The target is [ribosomal protein bS18]-alanine N-acetyltransferase from Eubacteriales.

Target sequence: MEIKKLSDEYIKDVAQIEKACFSKPWNELAIAAELKNEFSYFYVAVEDGKAVGFVGLYVLTGEADIVRVGVLPQYRNRGIARAVLKRSLEDTDGDVFLDVRESNAAAIALYRSLGFYDTGVRKNYYSEPEENAVLMKRDALKGGDAVADTRN

Starting binder sequence: GILEKAEEIYEKEKADPEYKKLFEELIELIKLFLEYKDDHDIQRKILKQIAKVIKEILQLMEEKGDKDEEFFDNLVELTIMILAFQFNNRGV

All structures and binding changes described here are computed predictions, not laboratory measurements.

## Design 1: I80H

The starting binder is the first template, the best design so far on which each change is made. I80H replaces an isoleucine in its fourth helix that rests against the target's N37. Predicted binding is reduced. The histidine meets the target's E38 instead, suggesting that a polar ring fits the spot beside N37 less well.

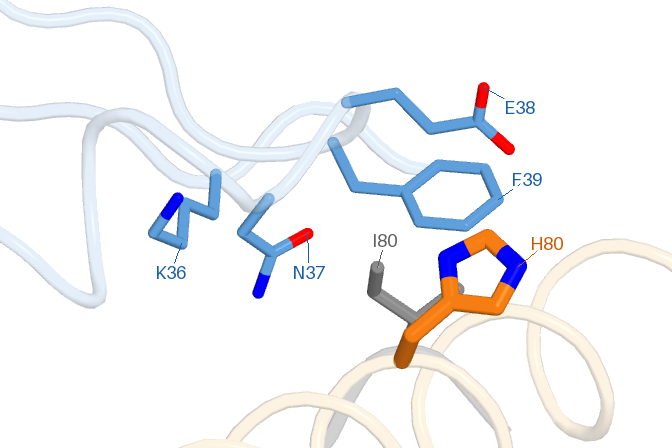
I80H near the target's K36, N37, E38 and F39, with the old side chain in gray, the new one in orange and target residues in blue. Only one of the repeated predictions is pictured each time, with dashes for its possible hydrogen bonds; some don't hold up in repeat predictions, and the text doesn't count them.

## Design 2: I80D

I80D puts an acid in place of the same isoleucine next to the target's N37. The change is computed to be unfavorable. Aspartate hydrogen-bonds to the backbone of the target's E38, but also brings two negative charges close together. Both polar replacements give up N37, so this position probably prefers a hydrophobic side chain.

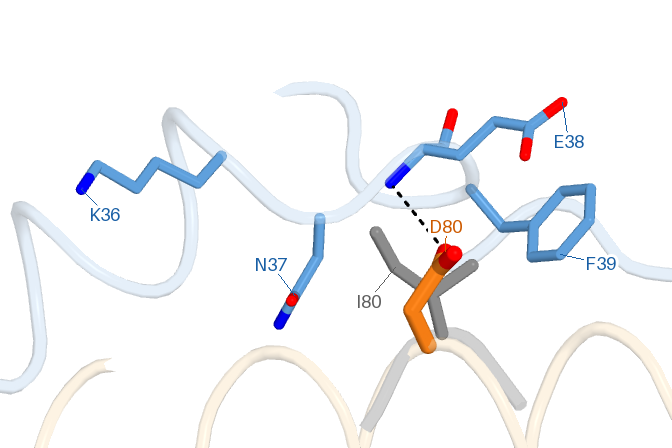
I80D beside the target's K36, N37, E38 and F39.

## Design 3: E62I

In the binder's third helix, E62 lies against the target's N27 and hydrogen-bonds to it. With E62I, the modelled interface deteriorates. The binder takes a different pose, in which the isoleucine has no lasting contact with the target. Its side chain cannot hydrogen-bond, which may cost the binder an anchor.

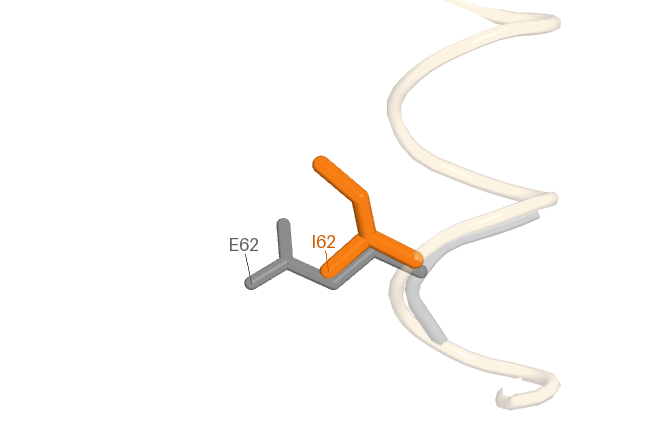
E62I, with the template overlaid on the variant's pose and no target residue near enough to draw.

## Design 4: M61W

M61W enlarges a third-helix methionine that only grazes the target's L29. Predicted binding is sharply reduced, and the binder can no longer be placed with confidence. So light a contact does not explain this, though the rigid tryptophan ring may be too bulky here.

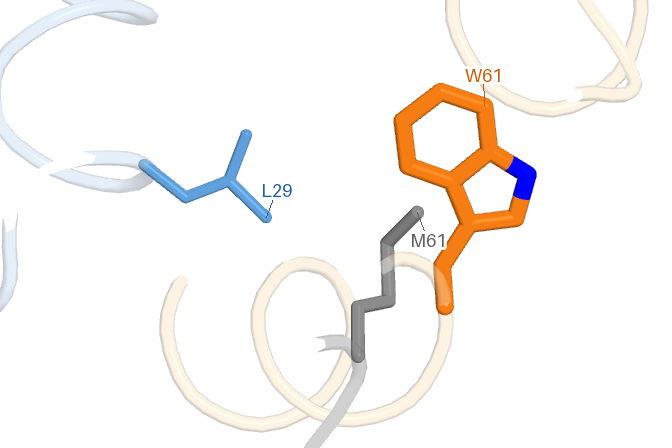
M61W next to the target's L29.

## Design 5: E62D

E62D keeps the negative charge but shortens the side chain that hydrogen-bonds to the target's N27. This is computed to be unfavorable. Aspartate just brushes the target's N27 and L29, and the hydrogen bond is gone. Charge alone seems insufficient without glutamate's reach.

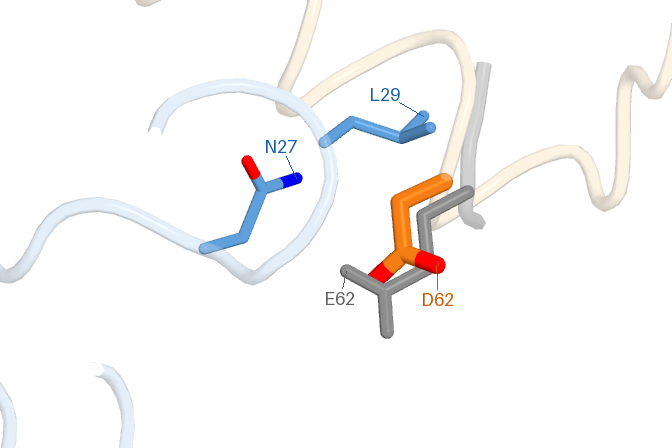
E62D with the target's N27 and L29.

## Design 6: K55Q

The binder's K55, in the third helix, lies along the target's W26 and A30 and forms a salt bridge with its E34. When K55Q makes it neutral, the modelled interface deteriorates badly, leaving no reliable pose. Lysine probably suits this site because it combines a long carbon chain for the nonpolar surface with a positive tip for the nearby acid.

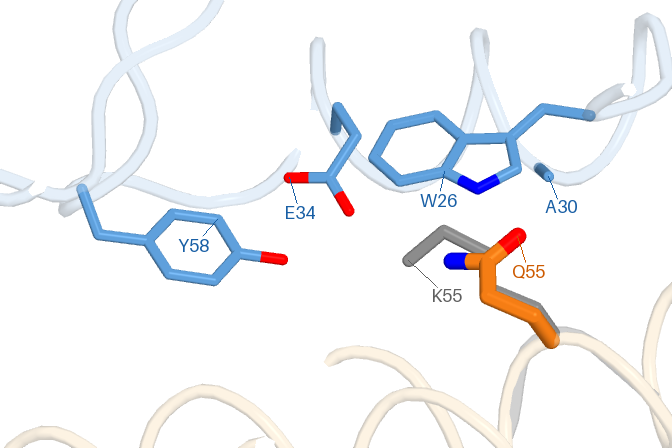
K55Q among the target's W26, A30, E34 and Y58.

## Design 7: F72E

F72E swaps an aromatic ring in the fourth helix for an acid. The ring covers L29, A32, A33 and K36 on a target helix. The change is computed to be strongly unfavorable, and the binder's position becomes uncertain. That patch is mostly nonpolar, so burying a charge on it is likely costly, even with a lysine at its edge.

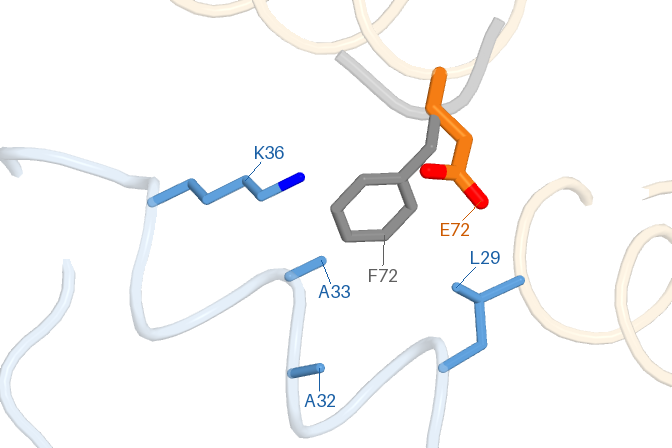
F72E facing the target's L29, A32, A33 and K36.

## Design 8: L58Q

The binder's L58 nestles against the target's L29 and A30, while its backbone hydrogen-bonds to the target's N27. L58Q reduces predicted binding. Glutamine only skims the target's L29, A30 and A33, and the bond to N27 is lost. The binder's K55 and Q59 gain hydrogen bonds to the target backbone, but these apparently cannot make up for leucine's snug hydrophobic fit.

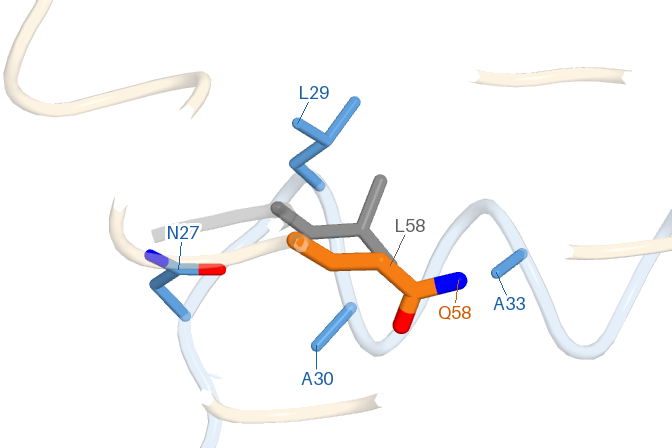
L58Q near the target's N27, L29, A30 and A33.

## Design 9: L83V

L83V trims a fourth-helix leucine that touches the target's F39 and L60. The modelled interface deteriorates. Valine still meets F39 but not L60, which the binder's Q86 also loses. The shorter side chain probably cannot span this hydrophobic surface.

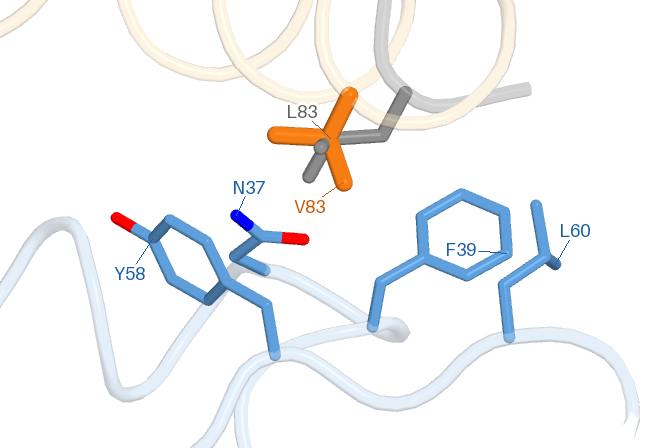
L83V with the target's N37, F39, Y58 and L60.

## Design 10: E62K

E62K reverses the charge of the binder's hydrogen-bonding partner for the target's N27. Predicted binding is greatly reduced, and no dependable pose emerges. Lysine is long, but it cannot accept a hydrogen bond as glutamate can, which may be what N27 needs.

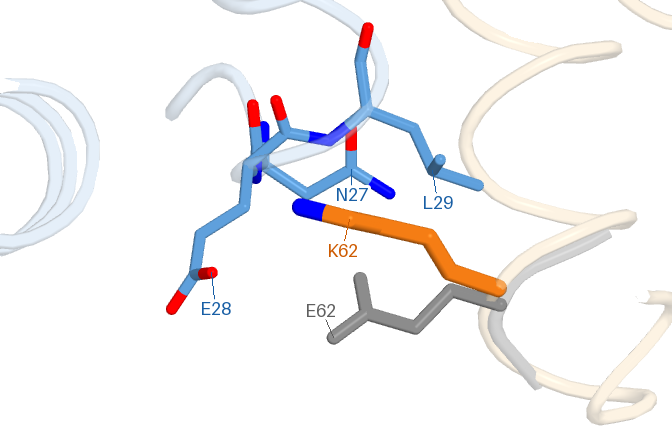
E62K overlaid on the template's pose, near the target's N27, E28 and L29.

## Design 11: R44Q

In the third helix, R44 forms salt bridges with the target's E63 and D65 and leans on its F97. R44Q substitutes a shorter, neutral side chain. The modelled interface improves greatly, and this design becomes the template.

The glutamine lies against the target's R122, which also gains a salt bridge with the binder's D41. The binder's K45 hydrogen-bonds to the backbone of the target's K123, and its K48 settles against the target's Y125 while losing a salt bridge to D99. The binder's L83 and A84 leave the target's F39. Removing a positive charge may let the helix approach R122, a fit that seems worth more than the lost salt bridges.

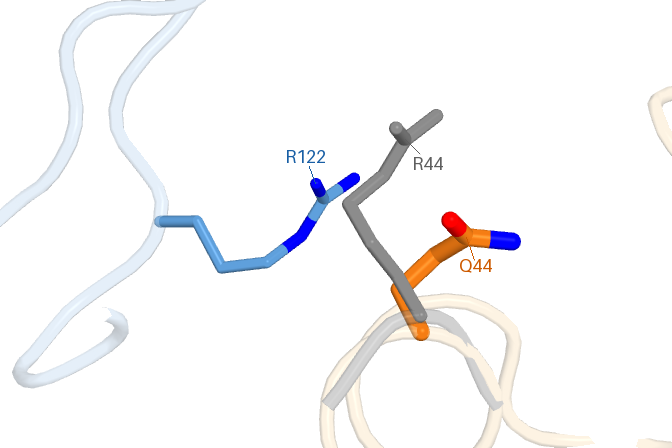
R44Q beside the target's R122, with the previous template overlaid on the variant's pose.

## Design 12: F87L

In the new template, the fourth helix's F87 sits against Y58, L60, E63 and D65 on the target's sheet. F87L is computed to be highly unfavorable. Leucine touches the target's F39 and T61 instead, and several contacts revert to those of the starting binder, including the salt bridge from its K48 to the target's D99. The broad ring may be needed to hold the arrangement that came with R44Q.

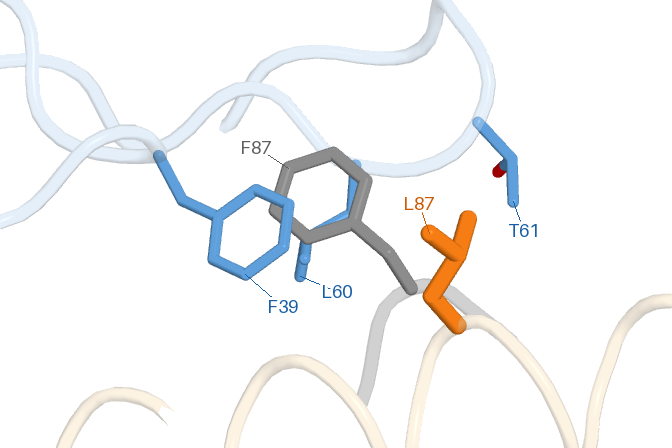
F87L near the target's F39, L60 and T61, with the template overlaid on the variant's pose.

## Design 13: K55S

K55S shortens the lysine that, in this template, rests on the target's W26 and A30 without a salt bridge to E34. Predicted binding is much reduced, with no convincing placement of the binder. Serine, like glutamine, lacks both lysine's long nonpolar stem and its charge, and either loss could matter.

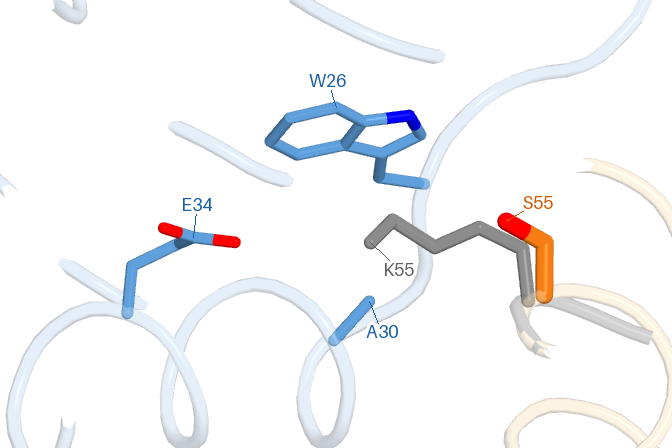
K55S overlaid on the template's pose, by the target's W26, A30 and E34.

## Design 14: E62T

E62T puts a small polar residue in place of the glutamate bonded to the target's N27. The modelled interface deteriorates severely, and the pose is left unresolved. Threonine can hydrogen-bond but, like aspartate, is probably too short to do so here.

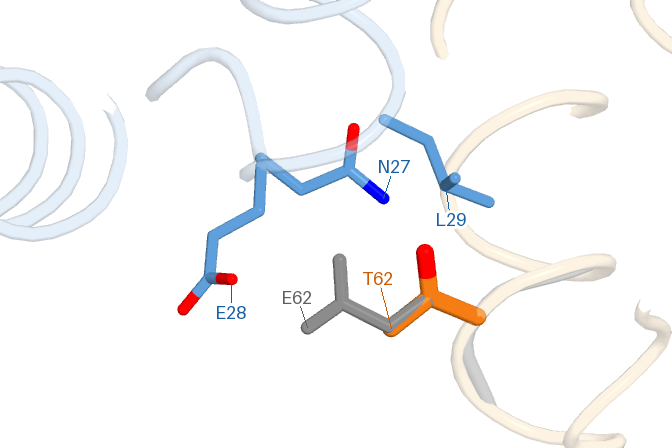
E62T overlaid on the template's pose, near the target's N27, E28 and L29.

## Design 15: V76I

The fourth helix's V76 fits against the target's A33 and K36, and V76I adds a single carbon to it. The change is computed to be very unfavorable, with no trustworthy pose. Since the chemistry hardly differs, a lack of room between the two helices is the likely cause.

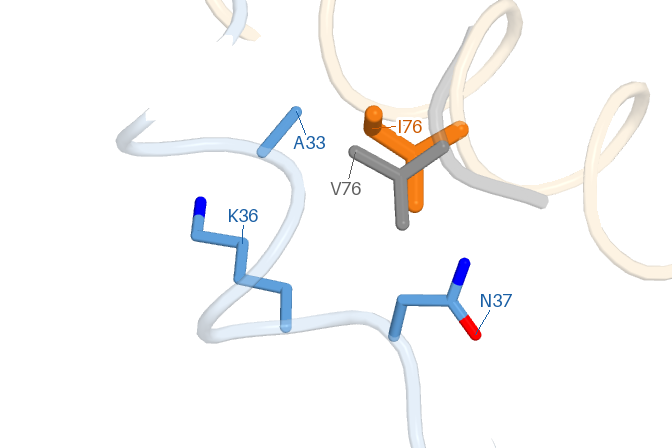
V76I opposite the target's A33, K36 and N37.

## Design 16: K55E

K55E places an acid where the lysine meets the target's W26 and A30. Predicted binding is again heavily reduced, and the binder finds no clear position. Glutamate might repel the target's E34, but the neutral replacements also fare badly, so losing lysine's length and charge is the likelier shared cause.

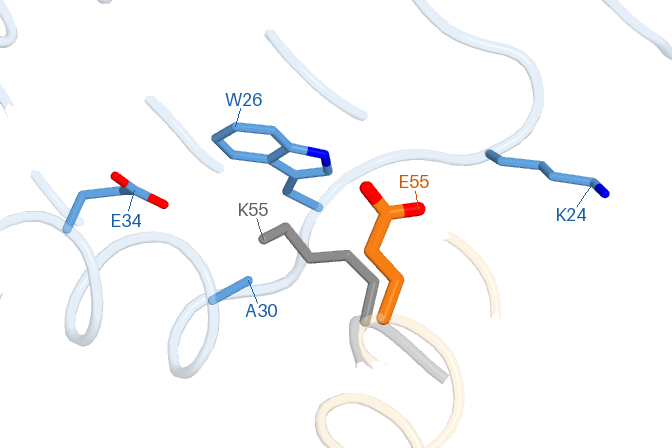
K55E overlaid on the template's pose, among the target's K24, W26, A30 and E34.

## Design 17: E62K

E62K returns, now alongside R44Q, again replacing the glutamate that hydrogen-bonds to the target's N27. The modelled interface deteriorates markedly. In a different pose, the lysine lies on the target's W26 and A30, hydrogen-bonds to the A30 backbone and forms a salt bridge with E34. This is the site the binder's K55 normally fills, so the new lysine may draw the helix out of register.

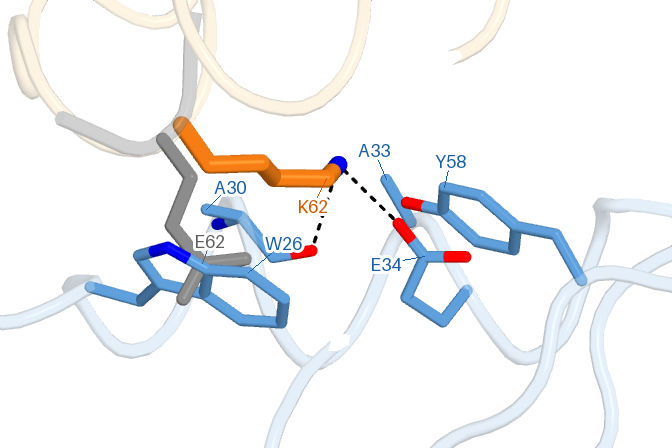
E62K near the target's W26, A30, A33, E34 and Y58, with the template overlaid on the variant's pose.

## Design 18: K52M

The third helix's K52 sits close to the target's K24, one positive charge beside another. K52M makes it nonpolar. Predicted binding is improved, and the change is kept. Methionine lies against K24, probably relieving the repulsion while offering a flexible partner for that lysine's carbon chain. The binder's K45 moves its hydrogen bond to the backbone of the target's N124, and its E62 gains contact with the target's L29, including a hydrogen bond to that residue's backbone.

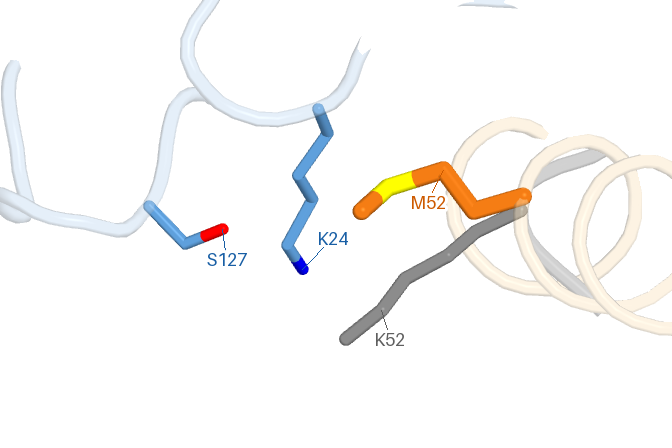
K52M with the target's K24 and S127.

## What this target wants

The best design carries R44Q and K52M. Its modelled interface is confident, and its predicted binding is much improved over the start.

Final binder sequence: GILEKAEEIYEKEKADPEYKKLFEELIELIKLFLEYKDDHDIQQKILKQIAMVIKEILQLMEEKGDKDEEFFDNLVELTIMILAFQFNNRGV

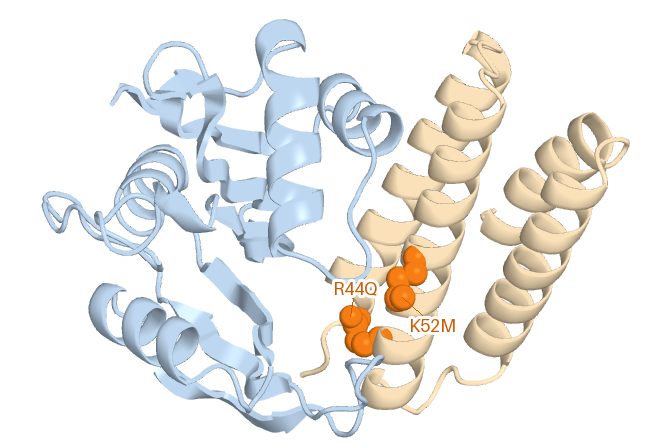
The final complex, with the target in pale blue, the binder in pale orange and the side chains changed by R44Q and K52M as orange spheres.

On the binder's third helix, the predictions favor neutral side chains near the target's positive charges: glutamine at 44 by R122 and methionine at 52 by K24. They favor lysine at 55 for the target's W26, A30 and E34, leucine at 58 for its L29 and A30, and glutamate at 62 to reach its N27.

On the fourth helix, they favor hydrophobic residues of matching size. Phenylalanine at 72 and a compact valine at 76 meet the target helix around A33 and K36. Isoleucine at 80 touches the target's N37 and F39, while leucine at 83 and phenylalanine at 87 cover its sheet around Y58.

The predictions argue against polar replacements at binder positions 58, 72 and 80, added bulk at 61 and 76, smaller side chains at 83 and 87, and every substitution tried at 55 and 62. A modelled salt bridge is not enough reason to keep a residue, since the largest predicted gain comes from replacing the salt-bridged R44.